Shaping a minibinder against a Nitrospira toxin

The target is an addiction module toxin from Nitrospira, or possibly one domain of it. Its binding site combines a hydrophobic stretch of strands with a neighboring helix and loops bearing charged residues.

Target sequence: MSYSVLLAPPAERQLRSFPSVIQKRLVKRIKALQNDPRSPGVKKLAGKDDLYRIREGDYRIIYMIRNTDLVILILKIGDRKEVYR

Starting minibinder, 94 residues: DIYIEMKSEVENDEEIRRTLKDRLRKFREGDRSSLNARALIYTLYRILQANPSIKKIVVRIHFPDGEVKEIDLSKAGSNDEAWDAIQQILGDVQ

Co-folded model of the target and the binder:
């Protein structure tokens, strides 16, 4: 029913580097994925396996979905320009 | 496709043994991409961290070109070490 969310260490470090208000907003957005990993605003990234992107303000979150295991792995969090690198 | 073998040492916890085996089976029966292999191995590490009954998990990774690599997840002293080991073997996420 709901997914488990794990942050890859680089994403975790990125998250912790933001001001507390931004961290709370990003965490809330990420928690929403547990109930609906394809919620409004999600974009599937072209040419790759199950990679997805969502937005929260000026930030983008890149993640993957493992439907078989019900796991979402957050791979990158950052400014729009840097997340695509 | 990537093929993964796992050897684990679990003390008196059949539910955890089943959980580990089920995770590996689901990977083998699903999409065996490099990205999914990365997710599986990191998930196994996080299960290892969360469950004291698990004493050891070693994964052996077979690549399409015949190369074989191994990670002893029990030797990682932190999430960063585990992730770095995975990235060294499977490459960085692009």
């Amino acid at each position: 029913m709901s997914y488990s969310v794990l942050l890859a260490p680089p994403a975790e470090r990125q998250l912790r580097s933001f001001p507390s208000v931004i961290q709370k907003r990003l965490v809330k957005r990420i928690k929403a994925l547990q109930n609906d990993p394809r919620s409004p605003g999600v974009k599937k990234l072209a040419g790759k396996d199950d990679l997805y992107r969502i937005r929260e303000g000026d930030y983008r979150i890149i993640y993957m979905i493992r439907n078989t295991d019900l796991v979402i792995l957050i791979l990158k969090i950052g400014d729009r320009k840097e997340v695509y690198r | 496709d990537i093929y993964i073998e796992m050897k684990s040492e679990v003390e008196n916890d059949e539910e955890i043994r089943r959980t580990l085996k089920d995770r590996l089976r689901k990977f083998r029966e699903g999409d065996r991409s490099s990205l999914n292999a990365r997710a599986l191995i990191y998930t196994l590490y996080r299960i290892l961290q969360a469950n004291p009954s698990i004493k050891k998990i070693v994964v052996r990774i077979h690549f399409p070109d015949g190369e074989v690599k191994e990670i002893d997840l029990s030797k990682a002293g932190s999430n960063d070490e585990a992730w770095d080991a995975i990235q060294q073997i499977l490459g960085d996420v692009q």

The target's strands supply L6, L51, M64, R66, V71 and L73, its helix P9, P10 and R13, and its loops K48, D49, T68 and D69. The binder meets them mainly with its second helix, flanked by the first and third.

Every structure and binding effect here is a computed estimate, not a measurement. Each design alters the reference, meaning the best binder so far.

The binder's E9, in the first strand, has no steady target contact. How does E9→V stack up against the starting design? Far behind in predicted binding. No reliable bound arrangement emerges. Interface contacts don't explain this, though the glutamate may support the binder's own fold.

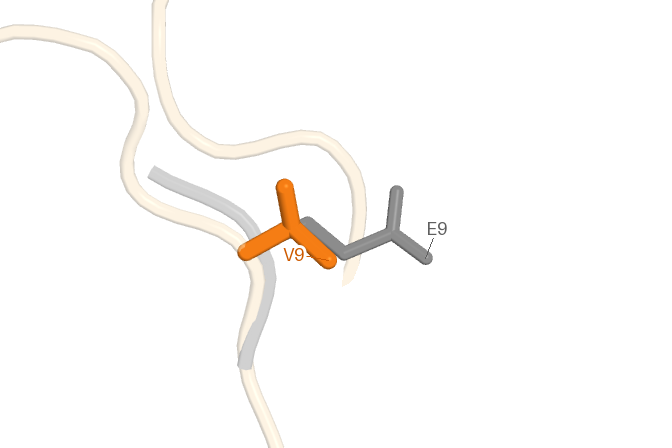
E9→V overlaid on the earlier pose, with no target residue near enough to draw; close-ups show old side chains gray, new ones orange and target residues blue. Only one of the repeated predictions is pictured each time, with dashes for its possible hydrogen bonds; the discussion ignores those that don't recur across predictions.

Next come K7→T, D31→N, N36→Q and L90→F. Of the old residues, only N36 holds the target, through a backbone hydrogen bond to R66. Does this set affect binding at all? Yes, it is predicted to strengthen it. N31 hydrogen-bonds to the target's K48 backbone, and Q36 keeps the R66 bond while reaching M64. T7 and F90 make no steady contact, and the binder's V93 leaves the target's L75. Removing a negative charge near the target's D49 may help, but credit can't be divided. All four carry forward.

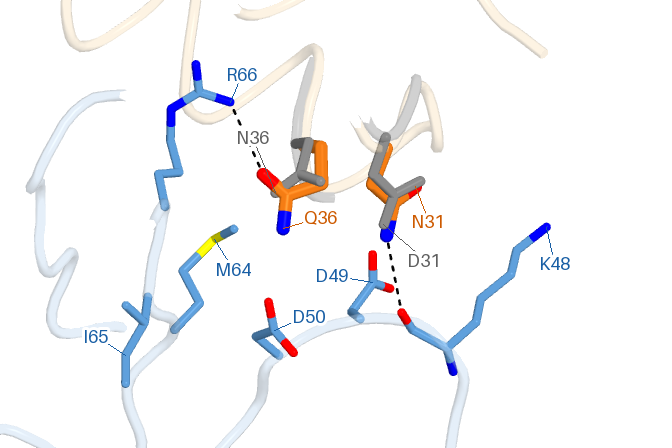
N36→Q and D31→N beside the target's K48, D49, M64 and R66.

T43, in the second helix, only grazes the target's L6 and V71. Suppose T43→I were present: would this be a poorer binder? No, a better one, by prediction. Isoleucine rests against the target's V71 and R66, probably suiting the valine and the arginine's hydrocarbon stem better than a hydroxyl does. The binder's N31 also gains a hydrogen bond to the target's D49. I43 joins the reference.

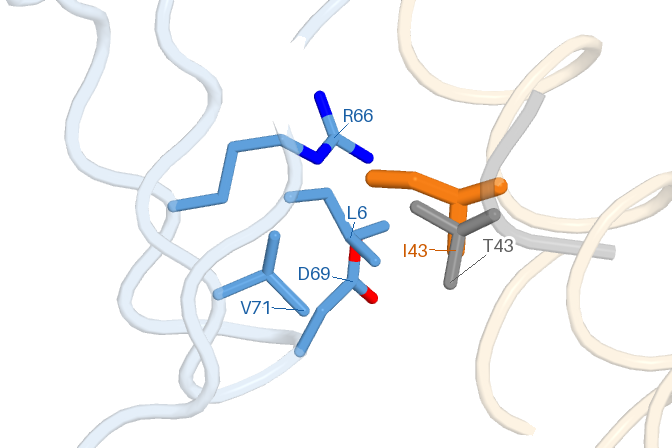
T43→I with the target's L6, R66, D69 and V71.

Now take L35→N, Y42→F, I43→E and Q94→Y. L35 lies against the target's D49, L51 and M64, Y42 against P9, and I43 against R66 and V71, while Q94 has no steady partner. Does the binder become less sticky? Yes, less sticky in the model. F42 adds the target's L73, Y94 reaches L51 and K76, and N35 bonds to the D49 backbone. E43 forms a salt bridge with the target's R66 but sits near the like-charged D69, and the binder's N31 loses its bonds. Repulsion and the loss of hydrophobic side chains may outweigh the gains.

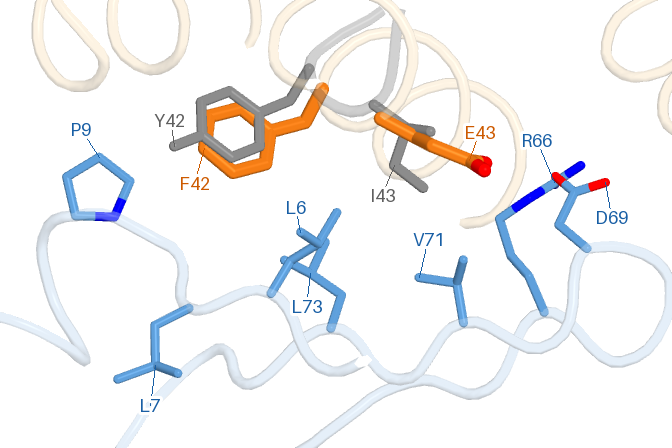
I43→E and Y42→F near the target's P9, R66, D69, V71 and L73.

S8, in the first strand, makes no steady target contact. How does S8→M compare with the reference? It comes out ahead in computed binding. Methionine makes no steady contact either, and a salt bridge from the binder's R23 to the target's D69 disappears, so the contacts don't account for the gain. M8 is kept.

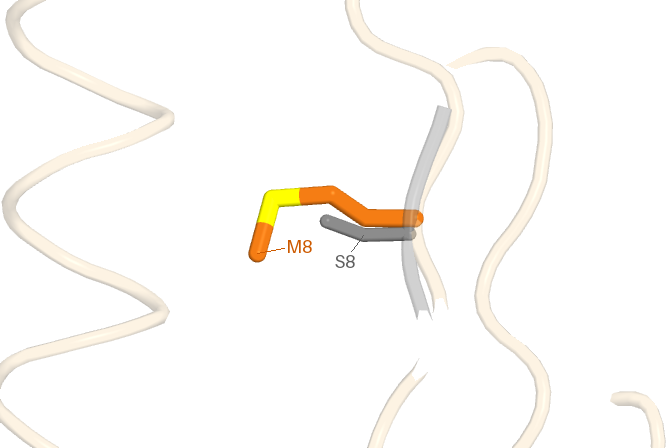
S8→M, with no target residue close enough to draw.

Q36 now hydrogen-bonds to the target's R66 and D49 backbone and leans on M64. Does reverting it, Q36→N, change binding? Yes, it is predicted to weaken it. Asparagine still bonds to R66 but loses D49 and M64. Glutamine's extra methylene probably lets it span all three.

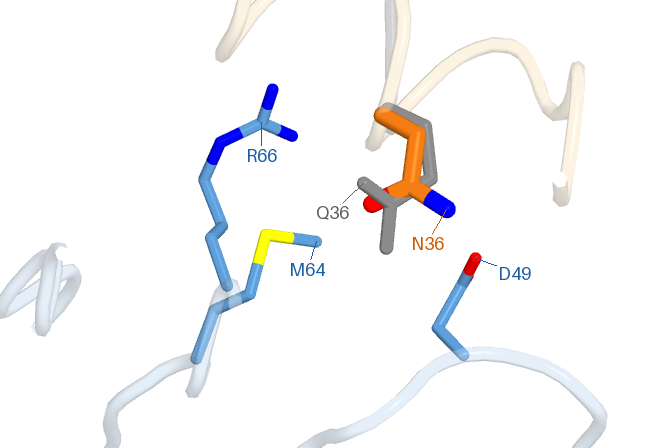
Q36→N among the target's D49, M64 and R66.

R23, in the first helix, rests against the target's D69. Would R23→L make a poorer binder? Yes, the prediction is poorer. Leucine still touches D69, but a long, positive side chain presumably suits an acidic neighbor better, even without a steady salt bridge.

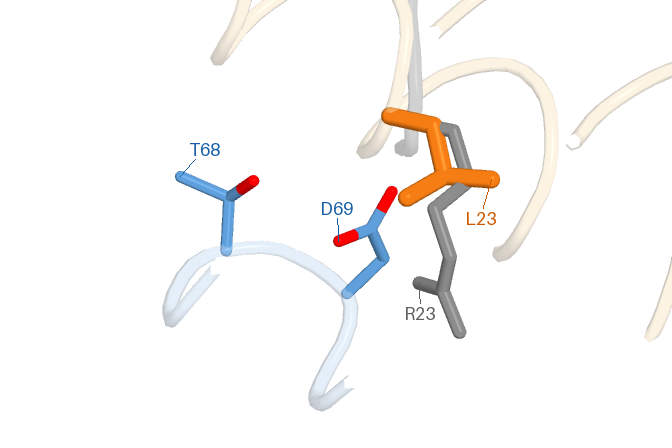
R23→L beside the target's T68 and D69.

I43 sits against the target's R66 and V71. With the reversal I43→T, is the binder less sticky? Yes, much less in the model. Threonine touches the target's L6 instead, and the bond from the binder's N31 to the target's D49 goes. Threonine seems too small and polar for this spot.

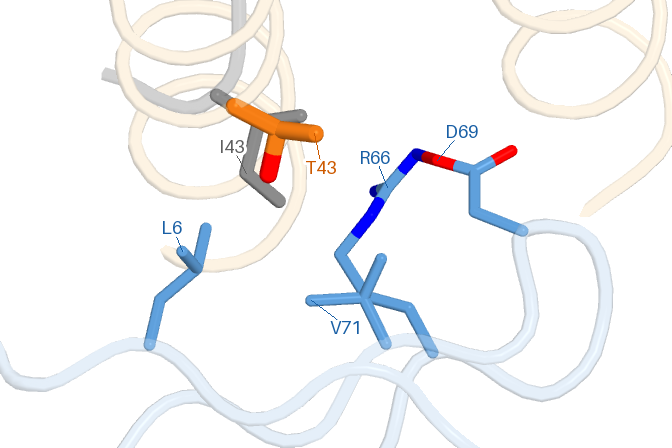
I43→T with the target's L6, R66, D69 and V71.

D80, in the third helix, forms a salt bridge with the target's R13. How does D80→E stack up? Roughly level in predicted binding. Glutamate keeps the bridge and also touches the target's P9, suggesting that either acid serves. The reference retains D80.

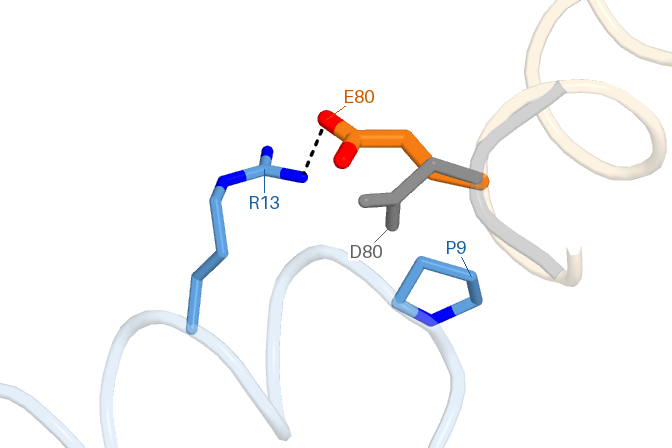
D80→E near the target's P9 and R13.

Consider R23→I, S33→E, I43→E and D80→M together. R23 touches the target's D69, S33 hydrogen-bonds to D49, I43 covers R66 and V71, and D80 pairs with R13. Does binding change? Yes, it is predicted to weaken sharply. I23 hardly reaches D69, E33 trades the D49 bond for contact with K48, and M80 gives up its salt bridge to lie on P9 and P10. E43 again pairs with R66 while crowding D69. Several lost polar contacts and that repulsion could all contribute.

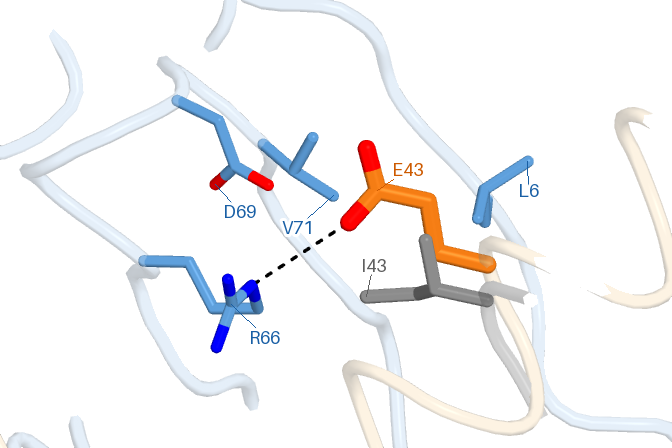
I43→E amid the target's L6, R66, D69 and V71.

R46, in the second helix, lies against the target's L6. Would R46→I give a poorer binder? Yes, a far poorer one is predicted. Isoleucine still touches L6, but the binder shifts, and its N31 and S33 lose their hydrogen bonds to the target's K48–D49 loop. Arginine may help set the docking position, though its L6 contact doesn't reveal how.

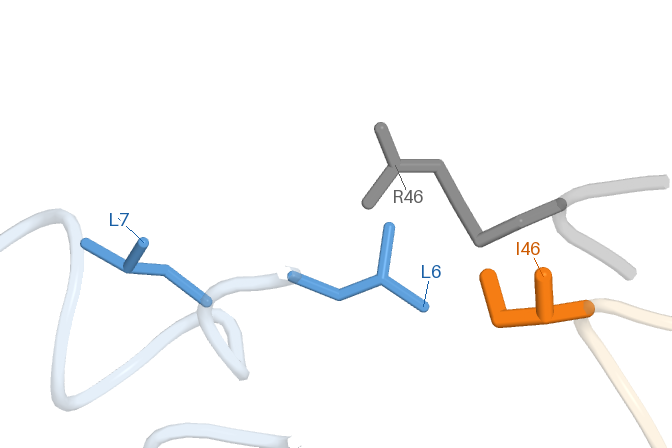
R46→I beside the target's L6 and L7.

Another design combines K26→F, Q36→R, L40→I and R46→I. K26 touches the target's T68, Q36 spans D49, M64 and R66, L40 brushes R66, and R46 meets L6. Is the binder less sticky? Yes, far less by computation. F26 adds the target's R66, R36 forms a salt bridge with D50, and I40 reaches M64, yet the binder again shifts and its N31 lets go. R46→I did similar damage alone, so the others can't be judged individually.

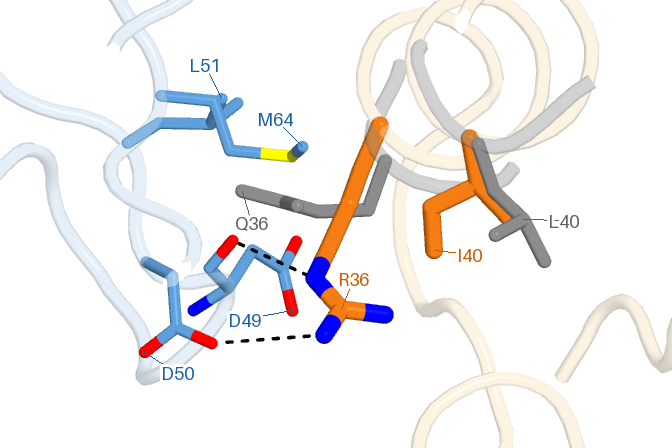
Q36→R and L40→I near the target's D49, D50, L51 and M64, with the old binder overlaid on the new pose.

A39, in the second helix, nestles against the target's M64 and R66. How does A39→Y compare with the reference? Far behind in predicted binding. Tyrosine keeps M64 and reaches L73 but loses R66. Its ring is probably too bulky where the helix lies so close to the target.

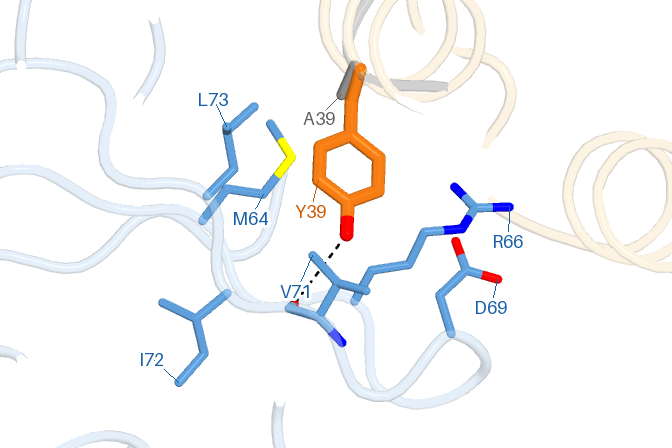
A39→Y among the target's M64, R66, V71 and L73.

Next are L35→F, Y42→S, D80→V and W83→M. L35 covers the target's D49, L51 and M64, Y42 meets P9, D80 pairs with R13, and W83 lies across A8, P9 and P10. Do these affect binding? Yes, they are predicted to weaken it greatly. The model finds no convincing placement. Removing both aromatics around the target's P9 is a plausible cause, since rings stack well on proline, but no substitution is isolated.

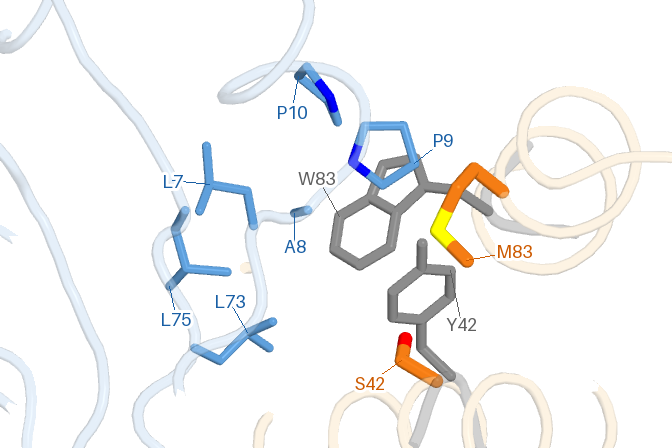
W83→M and Y42→S overlaid on the earlier pose, near the target's A8, P9, P10 and L73.

Back at R23, which leans on the target's D69, would R23→H make a poorer binder? Yes, much poorer in the model. Histidine keeps that contact and even hydrogen-bonds to D69. Like leucine, it lacks arginine's reach and dependable charge, though the contacts don't explain the size of the drop.

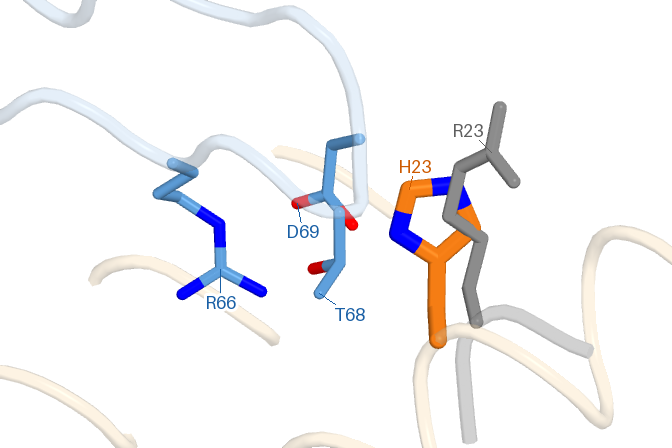
R23→H beside the target's R66, T68 and D69.

With I43→L, replacing the residue that covers the target's R66 and V71, is the binder less sticky? Yes, it is predicted to be far less so. Leucine keeps R66 but misses V71, and the binder's N31 loses its bonds to the target's K48 and D49. Since the two side chains are isomers, branching shape appears to matter as well as hydrophobicity.

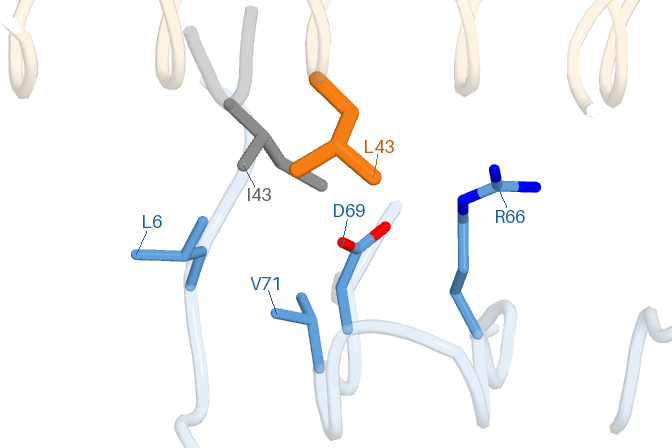
I43→L with the target's L6, R66, D69 and V71.

L40 only brushes the target's R66. How does L40→F stack up? Roughly level in computed binding. Phenylalanine is just as marginal a contact, so there seems to be room but little to gain. L40 stays.

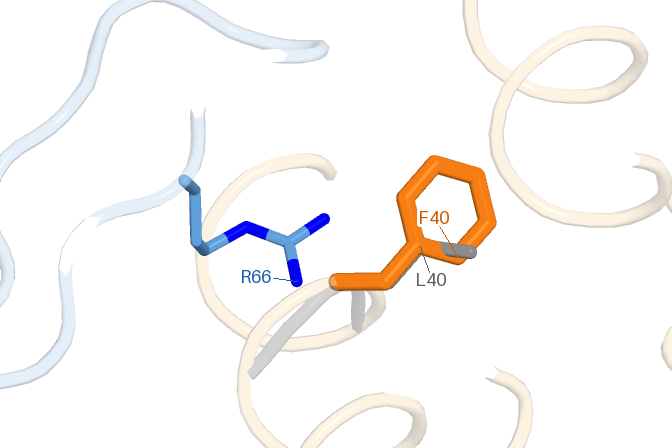
L40→F near the target's R66.

Does L40→D, at that same glancing contact with the target's R66, affect binding? Yes, it is predicted to weaken it severely. Aspartate forms a salt bridge with R66, but the binder's Q36 loses its bond to that arginine, and N31 releases the target's K48 and D49. The acid may disrupt a more useful network, or the binder may need a hydrophobic residue here.

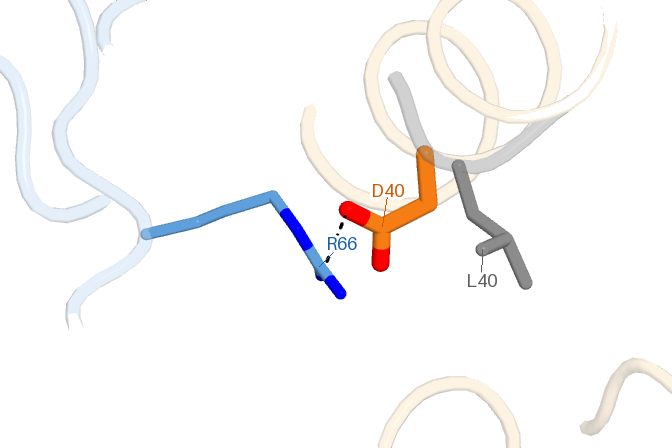
L40→D near the target's R66.

The best design overall carries K7→T, S8→M, D31→N, N36→Q, T43→I and L90→F. It is predicted to bind far better than the start, with a confidently modelled interface.

Final sequence: DIYIEMTMEVENDEEIRRTLKDRLRKFREGNRSSLQARALIYILYRILQANPSIKKIVVRIHFPDGEVKEIDLSKAGSNDEAWDAIQQIFGDVQ

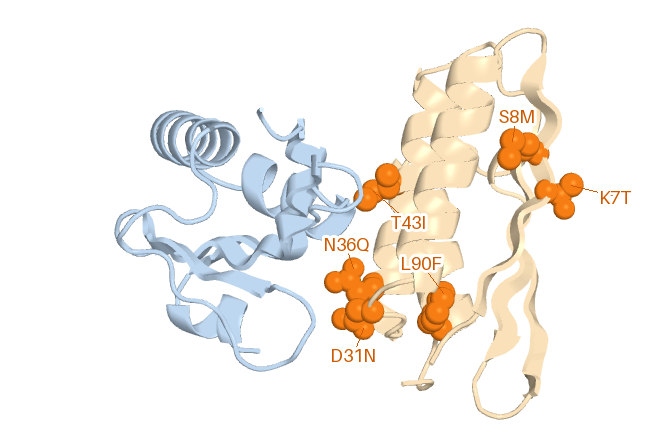
The final complex, with the target pale blue, the binder pale orange and side chains that differ from the start as orange spheres.

The predictions favor a closely fitted second helix on the binder: isoleucine at 43 against the target's V71 and R66, small alanine at 39, and glutamine at 36 spanning D49, M64 and R66. They also favor arginine at binder positions 23 and 46, and methionine at 8 and glutamate at 9 away from the interface. Position 80 takes either acid opposite the target's R13, and 40 accepts leucine or phenylalanine.

Other features were changed only in groups, so their support is less direct. The binder's N31 and S33 offer neutral hydrogen bonds to the target's K48–D49 loop, L35 covers L51 and M64, and the aromatic Y42 and W83 lie against P9.

The predictions discourage bulk at binder position 39, threonine or leucine at 43, and acids at 40 or 43: every design that adds a salt bridge to the target's R66 is expected to bind more weakly.